# Changing a nanobody against an actinomycete beta-xylosidase

The target is a beta-xylosidase from Actinomycetes, and the sequence used here may be just one domain of it. The site is a mostly helical surface where nonpolar side chains lie among polar and charged ones.

Target sequence: MDRRARLWLEMSRSYHQKKDSLAALQTLQRATDISEESMRCHPLSRGIAGELVARGGRLVERDARSLATRLGLIV

Starting nanobody: QVQLQESGGGLVQAGGSLRLSCAASGSLSSNHFMGWYRQAPGKEREFVATIPYGGHSYYADSVKGRFTISRDNAKNTVYLQMNSLKPEDTAVYYCAVLTLPLGSGGRAYDYWGQGTQVTVSS

Computed backbone of the complex, before any changes:
């Protein structure tokens, strides 16, 4: 996996753990823009995206669902 | 368009401190990260620290506890307080802004400053 994409994925995990859904979404979007194929296959990226859809809140709901679609989690 | 201007670099002895500043001009949404990257001669540019508009900062492991990133949202300015500097911190430091518009149709854009030199002598 591209080292830059890994960095942003790790940031996303950190923000998600702190319940900062907006920053978690934005960092995961960046990781996906760098390496969409890796993020589609990676259990961490898929897990964060799924949690953002389910529990991320109204502010991020539309963008979280769009990201989940990019990652093949939903239709 | 966003333009970035770094300042505050220089020469400092090991153990010393410097504070970098980066002012962003132009239109920025509230959905952006401001951050610092660095590049030593012959090495790839590496991440140092980032801070979202309204959230927690994130640091590279190599600078945790020594560097502090902060921002003044009214001035669109990010700061990097560098304490306990080491020779391995010697690099050109670049300010960066990452914009990620909500609404999913927008592109993420990276904006970069020209860099400021930090040299730490032993």
């Amino acid at each position: 996996m591209d080292r830059r994409a890994r960095l942003w994925l790790e940031m996303s995990r950190s923000y998600h753990q702190k319940k900062d859904s907006l920053a978690a979404l934005q960092t995961l979007q960046r990781a996906t823009d760098i390496s969409e194929e890796s993020m589609r296959c990676h259990p961490l990226s898929r897990g964060i995206a799924g949690e953002l859809v389910a529990r991320g809140g109204r502010l991020v709901e539309r963008d979280a669902r769009s990201l989940a679609t990019r990652l093949g989690l939903i239709v | 368009q966003v333009q970035l201007q770094e300042s505050g670099g220089g020469l400092v002895q090991a153990g010393g401190s410097l504070r970098l500043s980066c002012a962003a001009s132009g239109s920025l949404s509230s959905n952006h990260f401001m951050g610092w990257y660095r590049q030593a001669p012959g090495k790839e540019r590496e991440f140092v620290a980032t801070i979202p508009y309204g959230g927690h900062s994130y640091y590279a492991d190599s600078v945790k506890g020594r560097f502090t990133i902060s921002r003044d949202n009214a001035k669109n300015t990010v700061y990097l307080q560098m304490n306990s500097l080491k020779p391995e911190d010697t690099a050109v430091y670049y300010c960066a802004v990452l914009t990620l518009p909500l609404g999913s149709g927008g592109r993420a854009y990276d904006y970069w400053g020209q860099g400021t030199q930090v040299t730490v002598s032993s």

Residues are numbered sequentially along each chain, without an antibody numbering scheme. All structures and outcomes here are a model's predictions, plausible but untested by experiment.

The nanobody binds in the model through its three variable loops, CDR1 to CDR3, and one framework residue. Its Phe33, Phe47, Thr50, Pro52 and Tyr58 cover a patch around the target's Met11 and Tyr15, while CDR3 reaches the target's Trp8, Leu22, Gln26, Arg30 and Asp63. Each candidate is built on the working design, the best so far, and compared with it.

## Candidate 1

Serine 57 goes to methionine in CDR2, and glycine 103 to lysine in CDR3. The serine grazes the target's Tyr15 and Lys18, and the glycine makes a backbone hydrogen bond to its Asp63. The candidate scores below the starting design and has no reliable pose. Lysine might seem a natural partner for aspartate, but either larger side chain could be hard to accommodate.

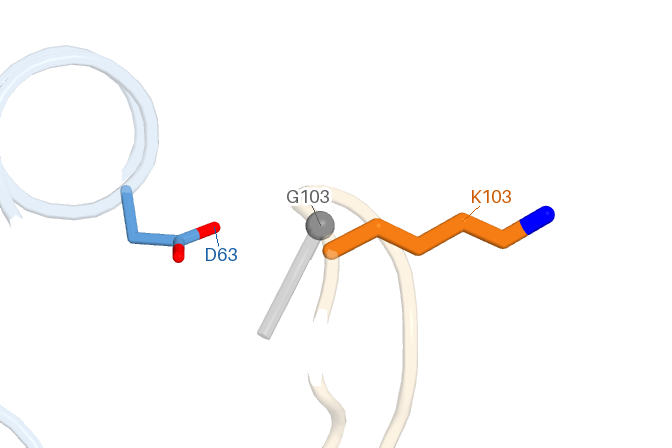
Glycine 103 to lysine near the target's Asp63, overlaid on the earlier pose, with the old residue gray, the new one orange and the target blue. In every panel, a dashed line is a polar contact in that particular model; the text follows the consensus of the predictions, so the two can differ.

## Candidate 2

Tyrosine 58 to leucine replaces a CDR2 ring lying against the target's Met11 and Ser14, and leucine 102 to proline replaces a CDR3 contact with its Leu22. The pair scores below the working design. The model cannot place it with confidence, perhaps because leucine covers less helix than a ring does, or because proline constrains CDR3.

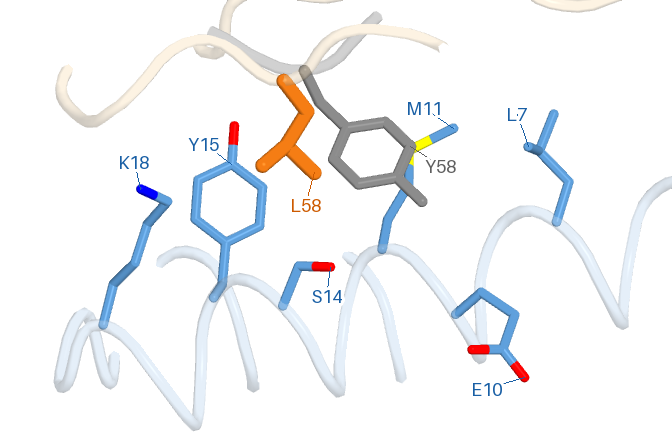
Tyrosine 58 to leucine, with target residues including Met11, Ser14 and Tyr15.

## Candidate 3

The changes are proline 52 to leucine and serine 104 to glycine. In CDR2 the proline rests on the target's Tyr15, while in CDR3 the serine only brushes its Asp63 and Ser66. This candidate scores far below the working design, with no dependable pose. Both changes add backbone freedom, which may loosen the loops.

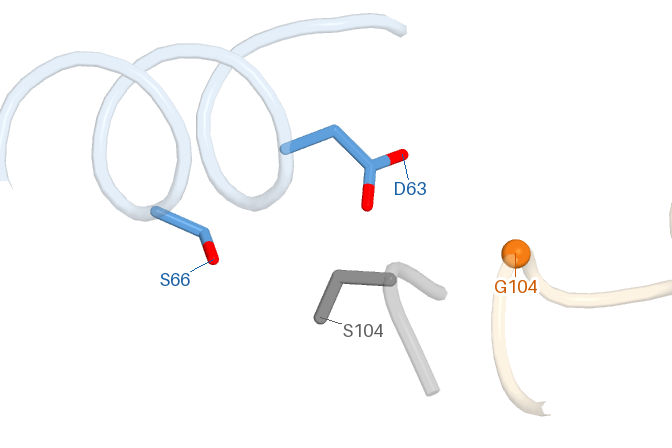
Serine 104 to glycine, overlaid on the earlier pose near the target's Asp63 and Ser66.

## Candidate 4

A single change, leucine 98 to serine, shortens a CDR3 side chain that lies against the target's Trp8 and Arg30. It scores far below the working design, and its placement is uncertain. Serine is probably too short to reach the tryptophan ring and the arginine, leaving a gap in the interface.

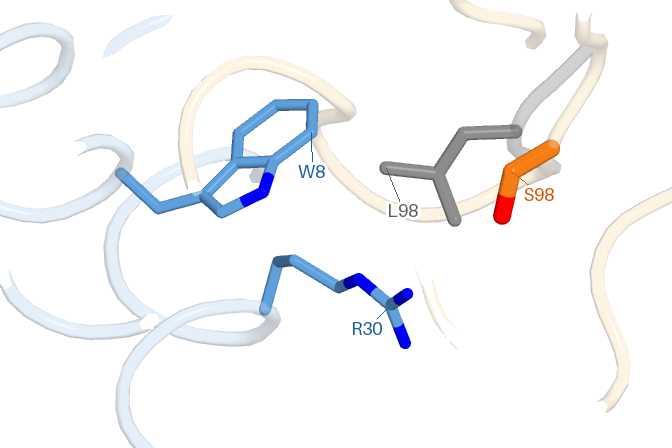
Leucine 98 to serine, overlaid on the earlier pose beside the target's Trp8 and Arg30.

## Candidate 5

Serine 57 to alanine removes a hydroxyl from a CDR2 residue in faint contact with the target's Tyr15 and Lys18. The result scores far above the starting design and becomes the working design. Alanine itself only grazes Tyr15, so contacts do not explain the gain. An effect on the loop's shape is possible.

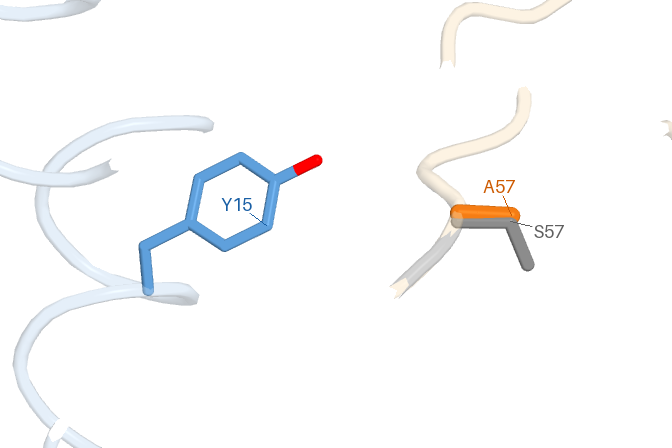
Serine 57 to alanine beside the target's Tyr15.

## Candidate 6

In CDR3, glycine 106 goes to glutamine and alanine 108 to serine. The glycine has no lasting target contact, and the alanine just reaches the target's Asp33. Scoring above the working design, this pair is carried forward.

Ser108 hydrogen-bonds to the target's Arg30 and Asp33 and adds a backbone bond to that aspartate, while Gln106 finds no steady partner. A hydroxyl can both donate and accept hydrogen bonds, making serine the likelier contributor, though neither change is tested alone.

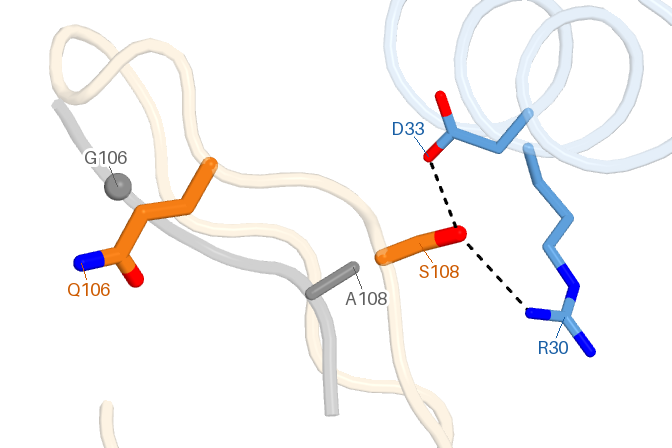
Alanine 108 to serine and glycine 106 to glutamine, with the target's Arg30 and Asp33.

## Candidate 7

Glycine 54 to tryptophan enlarges a CDR2 position skimming the target's Asp20. Arginine 107 to tyrosine removes a CDR3 charge that lies against the target's Asp33 but also near its positive Arg70. Together they score far below the working design.

Tryptophan still only skims Asp20, tyrosine holds no contact, and the nanobody's Leu102 leaves the target's Leu22. Any relief of charge repulsion seems outweighed by lost packing or by bulk in CDR2.

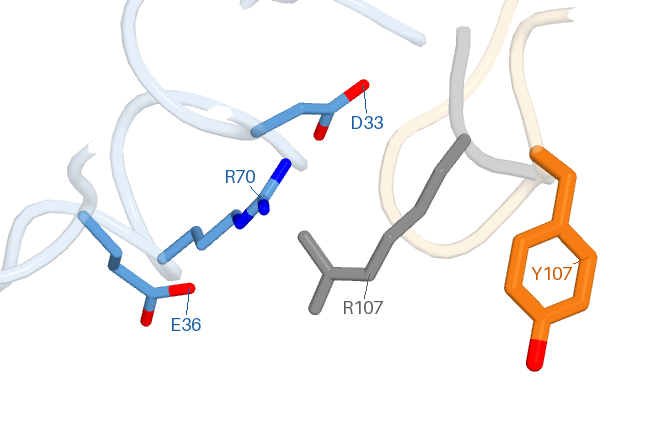
Arginine 107 to tyrosine, with the target's Asp33, Glu36 and Arg70.

## Candidate 8

Both changes fall in CDR2: proline 52 to aspartate, against the target's Tyr15, and tyrosine 58 to phenylalanine, against its Met11 and Ser14. The candidate scores far below the working design.

Asp52 hydrogen-bonds to Tyr15, and Phe58 touches all three target residues. The nanobody's Phe33 trades the target's Ala23 and Gln26 for Trp8 and Met11, and its Phe47 loses Met11. One new hydrogen bond may not repay putting a charge into this largely nonpolar patch.

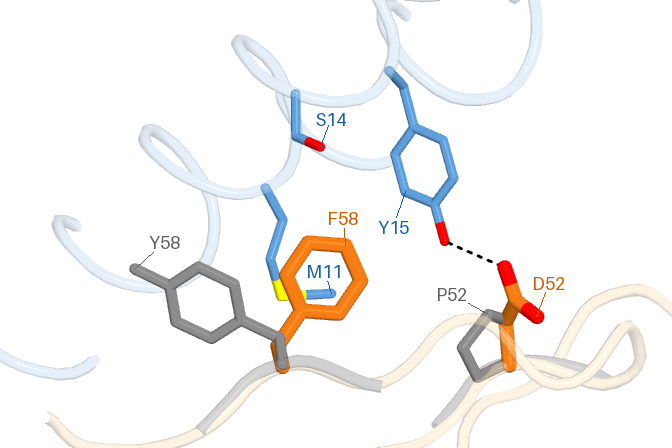
Tyrosine 58 to phenylalanine and proline 52 to aspartate near the target's Met11, Ser14 and Tyr15, with the old binder overlaid on the new pose.

## Candidate 9

Asparagine 31 to aspartate adds a charge where CDR1 lightly touches the target's Gln26. Leucine 102 to tyrosine enlarges a side chain now resting on its Leu22 and Asp63. The outcome is a score far below the working design. No trustworthy pose emerges, so crowding by tyrosine and an unpaired charge are only possible explanations.

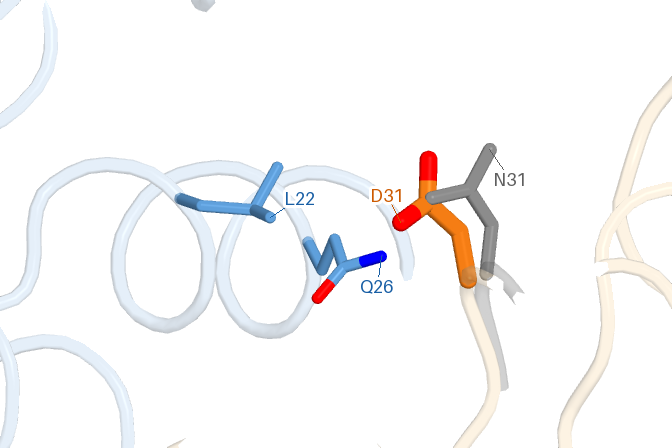
Asparagine 31 to aspartate, overlaid on the earlier pose near the target's Leu22 and Gln26.

## Candidate 10

Histidine 56 goes to asparagine in CDR2, and serine 108 back to alanine. The histidine leans on the target's Lys18 and makes a backbone hydrogen bond to its Tyr15; the serine bonds to its Arg30 and Asp33. This version scores below the working design.

Asn56 keeps the backbone bond but loses Lys18, and Ala108 merely brushes Arg30. Each position gives up contacts without replacing them, which probably accounts for the drop.

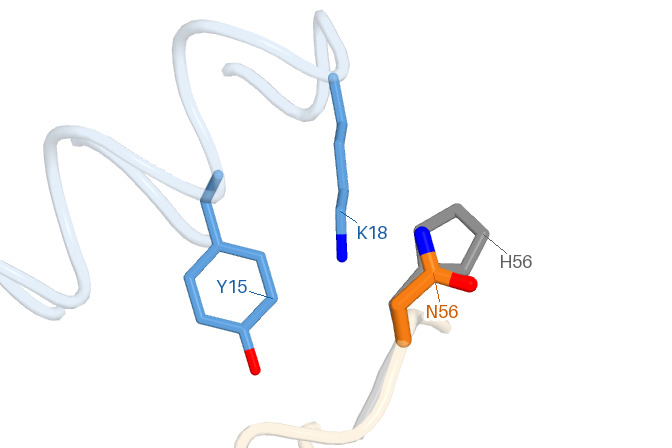
Histidine 56 to asparagine, with the target's Tyr15 and Lys18.

## Candidate 11

Glycine 55 to asparagine and alanine 57 to tyrosine enlarge two CDR2 residues. The glycine sits at the edge of the target's Asp20, and the alanine grazes its Tyr15 and Lys18. They score far below the working design. The nanobody adopts a different pose in which neither new residue holds a contact, suggesting that this turn suits small residues.

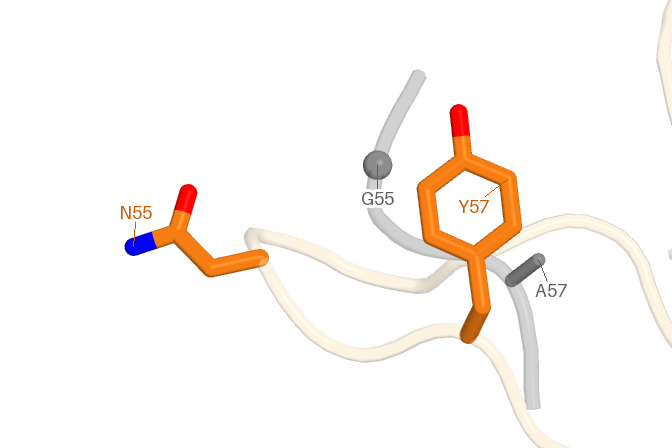
Alanine 57 to tyrosine and glycine 55 to asparagine, with the old binder overlaid on the new pose and no target residue close enough to draw.

## Candidate 12

In CDR3, leucine 100 goes to isoleucine and aspartate 110 to proline. The leucine lies along the target's Gln26, Gln29 and Arg30, and the aspartate forms a salt bridge with that arginine. The score lands far below the working design's.

The pose shifts: Ile100 moves to the target's Tyr15, Pro110 has no steady partner, and contacts with the target's Lys18, Leu22 and Ala23 disappear. Losing the salt bridge is a plausible cause, as is reshaping the loop.

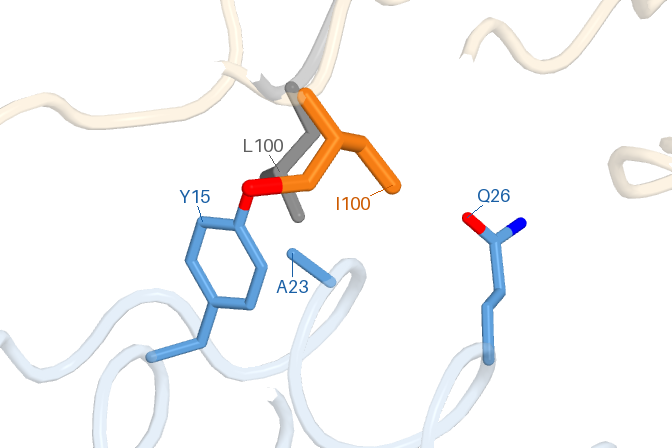
Leucine 100 to isoleucine near the target's Tyr15, Ala23 and Gln26, with the old binder overlaid on the new pose.

## Candidate 13

Leucine 102 to threonine alters the CDR3 contact with the target's Leu22 and Asp63, and tyrosine 109 to histidine alters a faint one with its Arg30. This combination scores below the working design.

Thr102 only grazes Asp63, His109 makes no lasting contact, and the nanobody's Gly103 loses its bond to Asp63, although its Phe33 gains the target's Trp8. Threonine is probably too short and polar to replace leucine's packing.

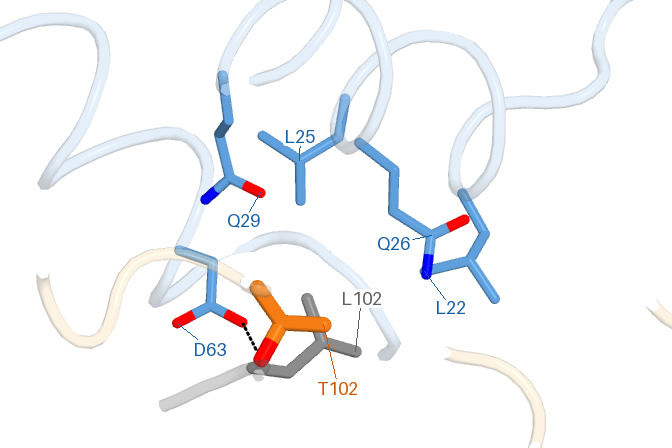
Leucine 102 to threonine, with target residues including Leu22, Gln26 and Asp63.

## Candidate 14

Tyrosine 58 to phenylalanine and serine 108 to alanine each remove a hydroxyl. The tyrosine covers the target's Met11 and Ser14, and the serine bonds to its Arg30 and Asp33. Without the two hydroxyls, the design scores far below the working one.

Phe58 keeps its packing and adds the target's Glu10, while Ala108 loses the hydrogen bonds. The fall is steeper than in candidate 10, which shares that alanine, so tyrosine's hydroxyl may matter in a way the contacts do not show.

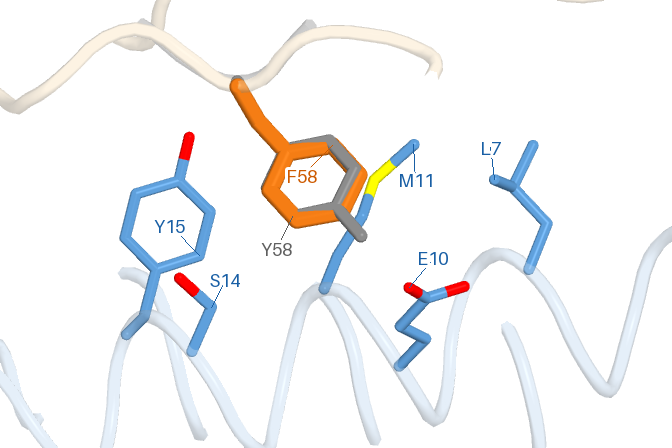
Tyrosine 58 to phenylalanine, with target residues including Glu10, Met11 and Ser14.

## Candidate 15

Phenylalanine 33 goes to methionine in CDR1, and leucine 100 to glutamine in CDR3. The ring meets the target's Tyr15, Ala23, Gln26 and Thr27, and the leucine meets its Gln26, Gln29 and Arg30. The candidate scores below the working design.

Met33 loses Ala23, and Gln100 keeps only Gln29. The nanobody's Asn31 and Pro52 gain contacts, but its Leu102 and Ser108 lose some. A flexible chain and a polar amide likely fill this space less well.

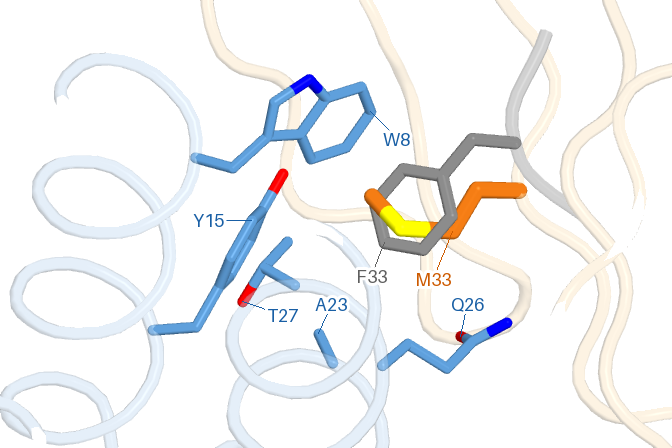
Phenylalanine 33 to methionine, with target residues including Tyr15, Ala23, Gln26 and Thr27.

## Candidate 16

The changes are histidine 56 to serine and leucine 98 to glutamate. The histidine touches the target's Lys18 and has a backbone bond to its Tyr15, while the leucine lies against its Trp8 and Arg30. This pair scores above the working design and replaces it.

Glu98 keeps the Trp8 contact and forms a salt bridge with Arg30, apparently supplying both reach and complementary charge. Ser56 retains the backbone bond and hydrogen-bonds to Lys18, as does the neighbouring Ala57 through a backbone bond. The nanobody's Tyr58 and Leu100 gain packing, though its Gly103 lets go of the target's Asp63. Either change could be responsible for the gain.

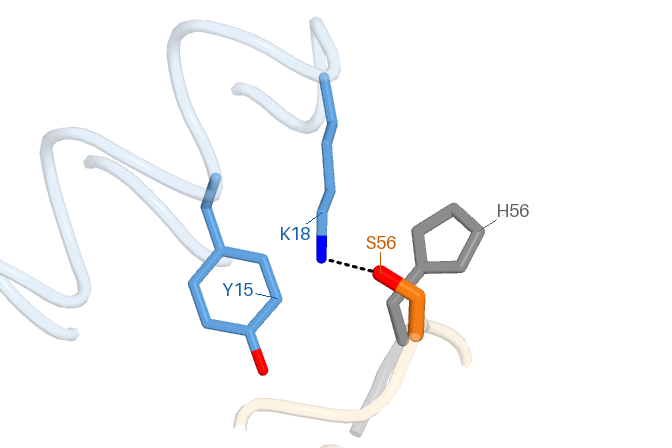
Histidine 56 to serine, with the target's Tyr15 and Lys18.

## Candidate 17

Glutamate 98 to arginine reverses the charge facing the target's Trp8 and Arg30. Alone, it scores far below the working design. The nanobody takes another pose, with Arg98 forming a salt bridge to the target's Asp20. Repulsion from Arg30 probably disfavors the earlier arrangement.

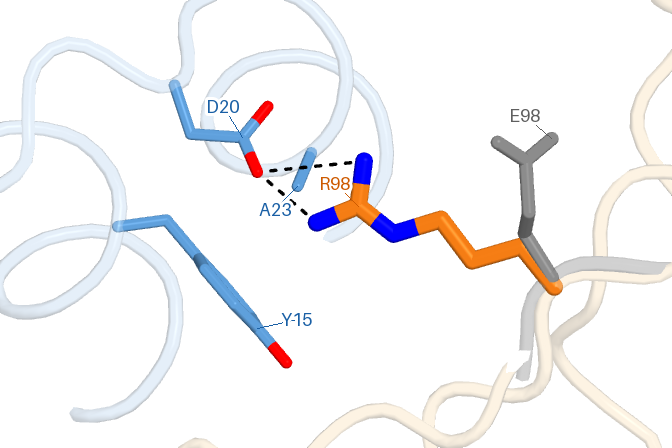
Glutamate 98 to arginine near the target's Tyr15, Asp20 and Ala23, with the old binder overlaid on the new pose.

## Candidate 18

Asparagine 31 goes to isoleucine and glutamate 98 to proline. The asparagine now has a backbone hydrogen bond to the target's Gln26, and the glutamate touches its Trp8 and pairs with its Arg30. The candidate scores far below the working design.

Pro98 keeps Trp8 without the salt bridge, and Ile31 has no steady contact. The nanobody's His32 takes over at Gln26 from its Phe33, and both CDR2 bonds to the target's Lys18 vanish. These lost polar links likely contribute.

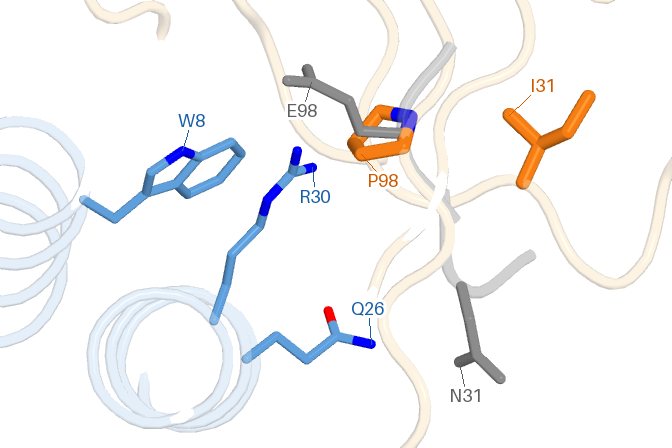
Glutamate 98 to proline and asparagine 31 to isoleucine, with the target's Trp8, Gln26 and Arg30.

## What this target wants from a binder

Candidate 16 is the best design, scoring far above the start with a confidently predicted interface. It carries Ser56, Ala57, Glu98, Gln106 and Ser108.

Final sequence: QVQLQESGGGLVQAGGSLRLSCAASGSLSSNHFMGWYRQAPGKEREFVATIPYGGSAYYADSVKGRFTISRDNAKNTVYLQMNSLKPEDTAVYYCAVETLPLGSGQRSYDYWGQGTQVTVSS

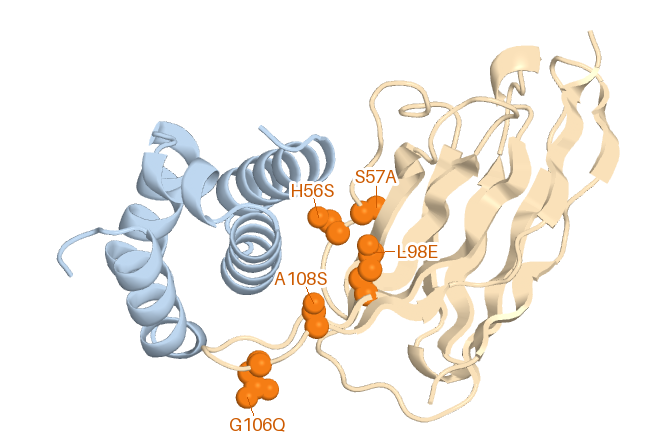
The final complex, with the target pale blue, the binder pale orange and side chains that differ from the start as orange spheres.

The predictions favor aromatic and compact side chains over the target's Met11 and Tyr15 patch, supplied by the nanobody's Phe33, Phe47, Thr50, Pro52 and Tyr58. Beside the target's Lys18, they favor a small hydrogen-bonding residue at nanobody position 56 and alanine at 57.

In CDR3, position 98 appears to need enough length to reach the target's Trp8, preferably with a negative charge that joins Asp110 in pairing with the target's Arg30. The nanobody's Leu100 and Leu102 supply packing around the target's Gln26, while backbone hydrogen bonds hold that residue and Gln29. Serine is favored at nanobody position 108, although its hydrogen bonds are not among the final design's main contacts.

The predictions argue most directly against serine or arginine at nanobody position 98. More tentatively, because these changes come in pairs, they disfavor bulk in the CDR2 turn, new prolines in CDR3, and replacing Phe33, Pro52, Tyr58 or the leucines at 100 and 102.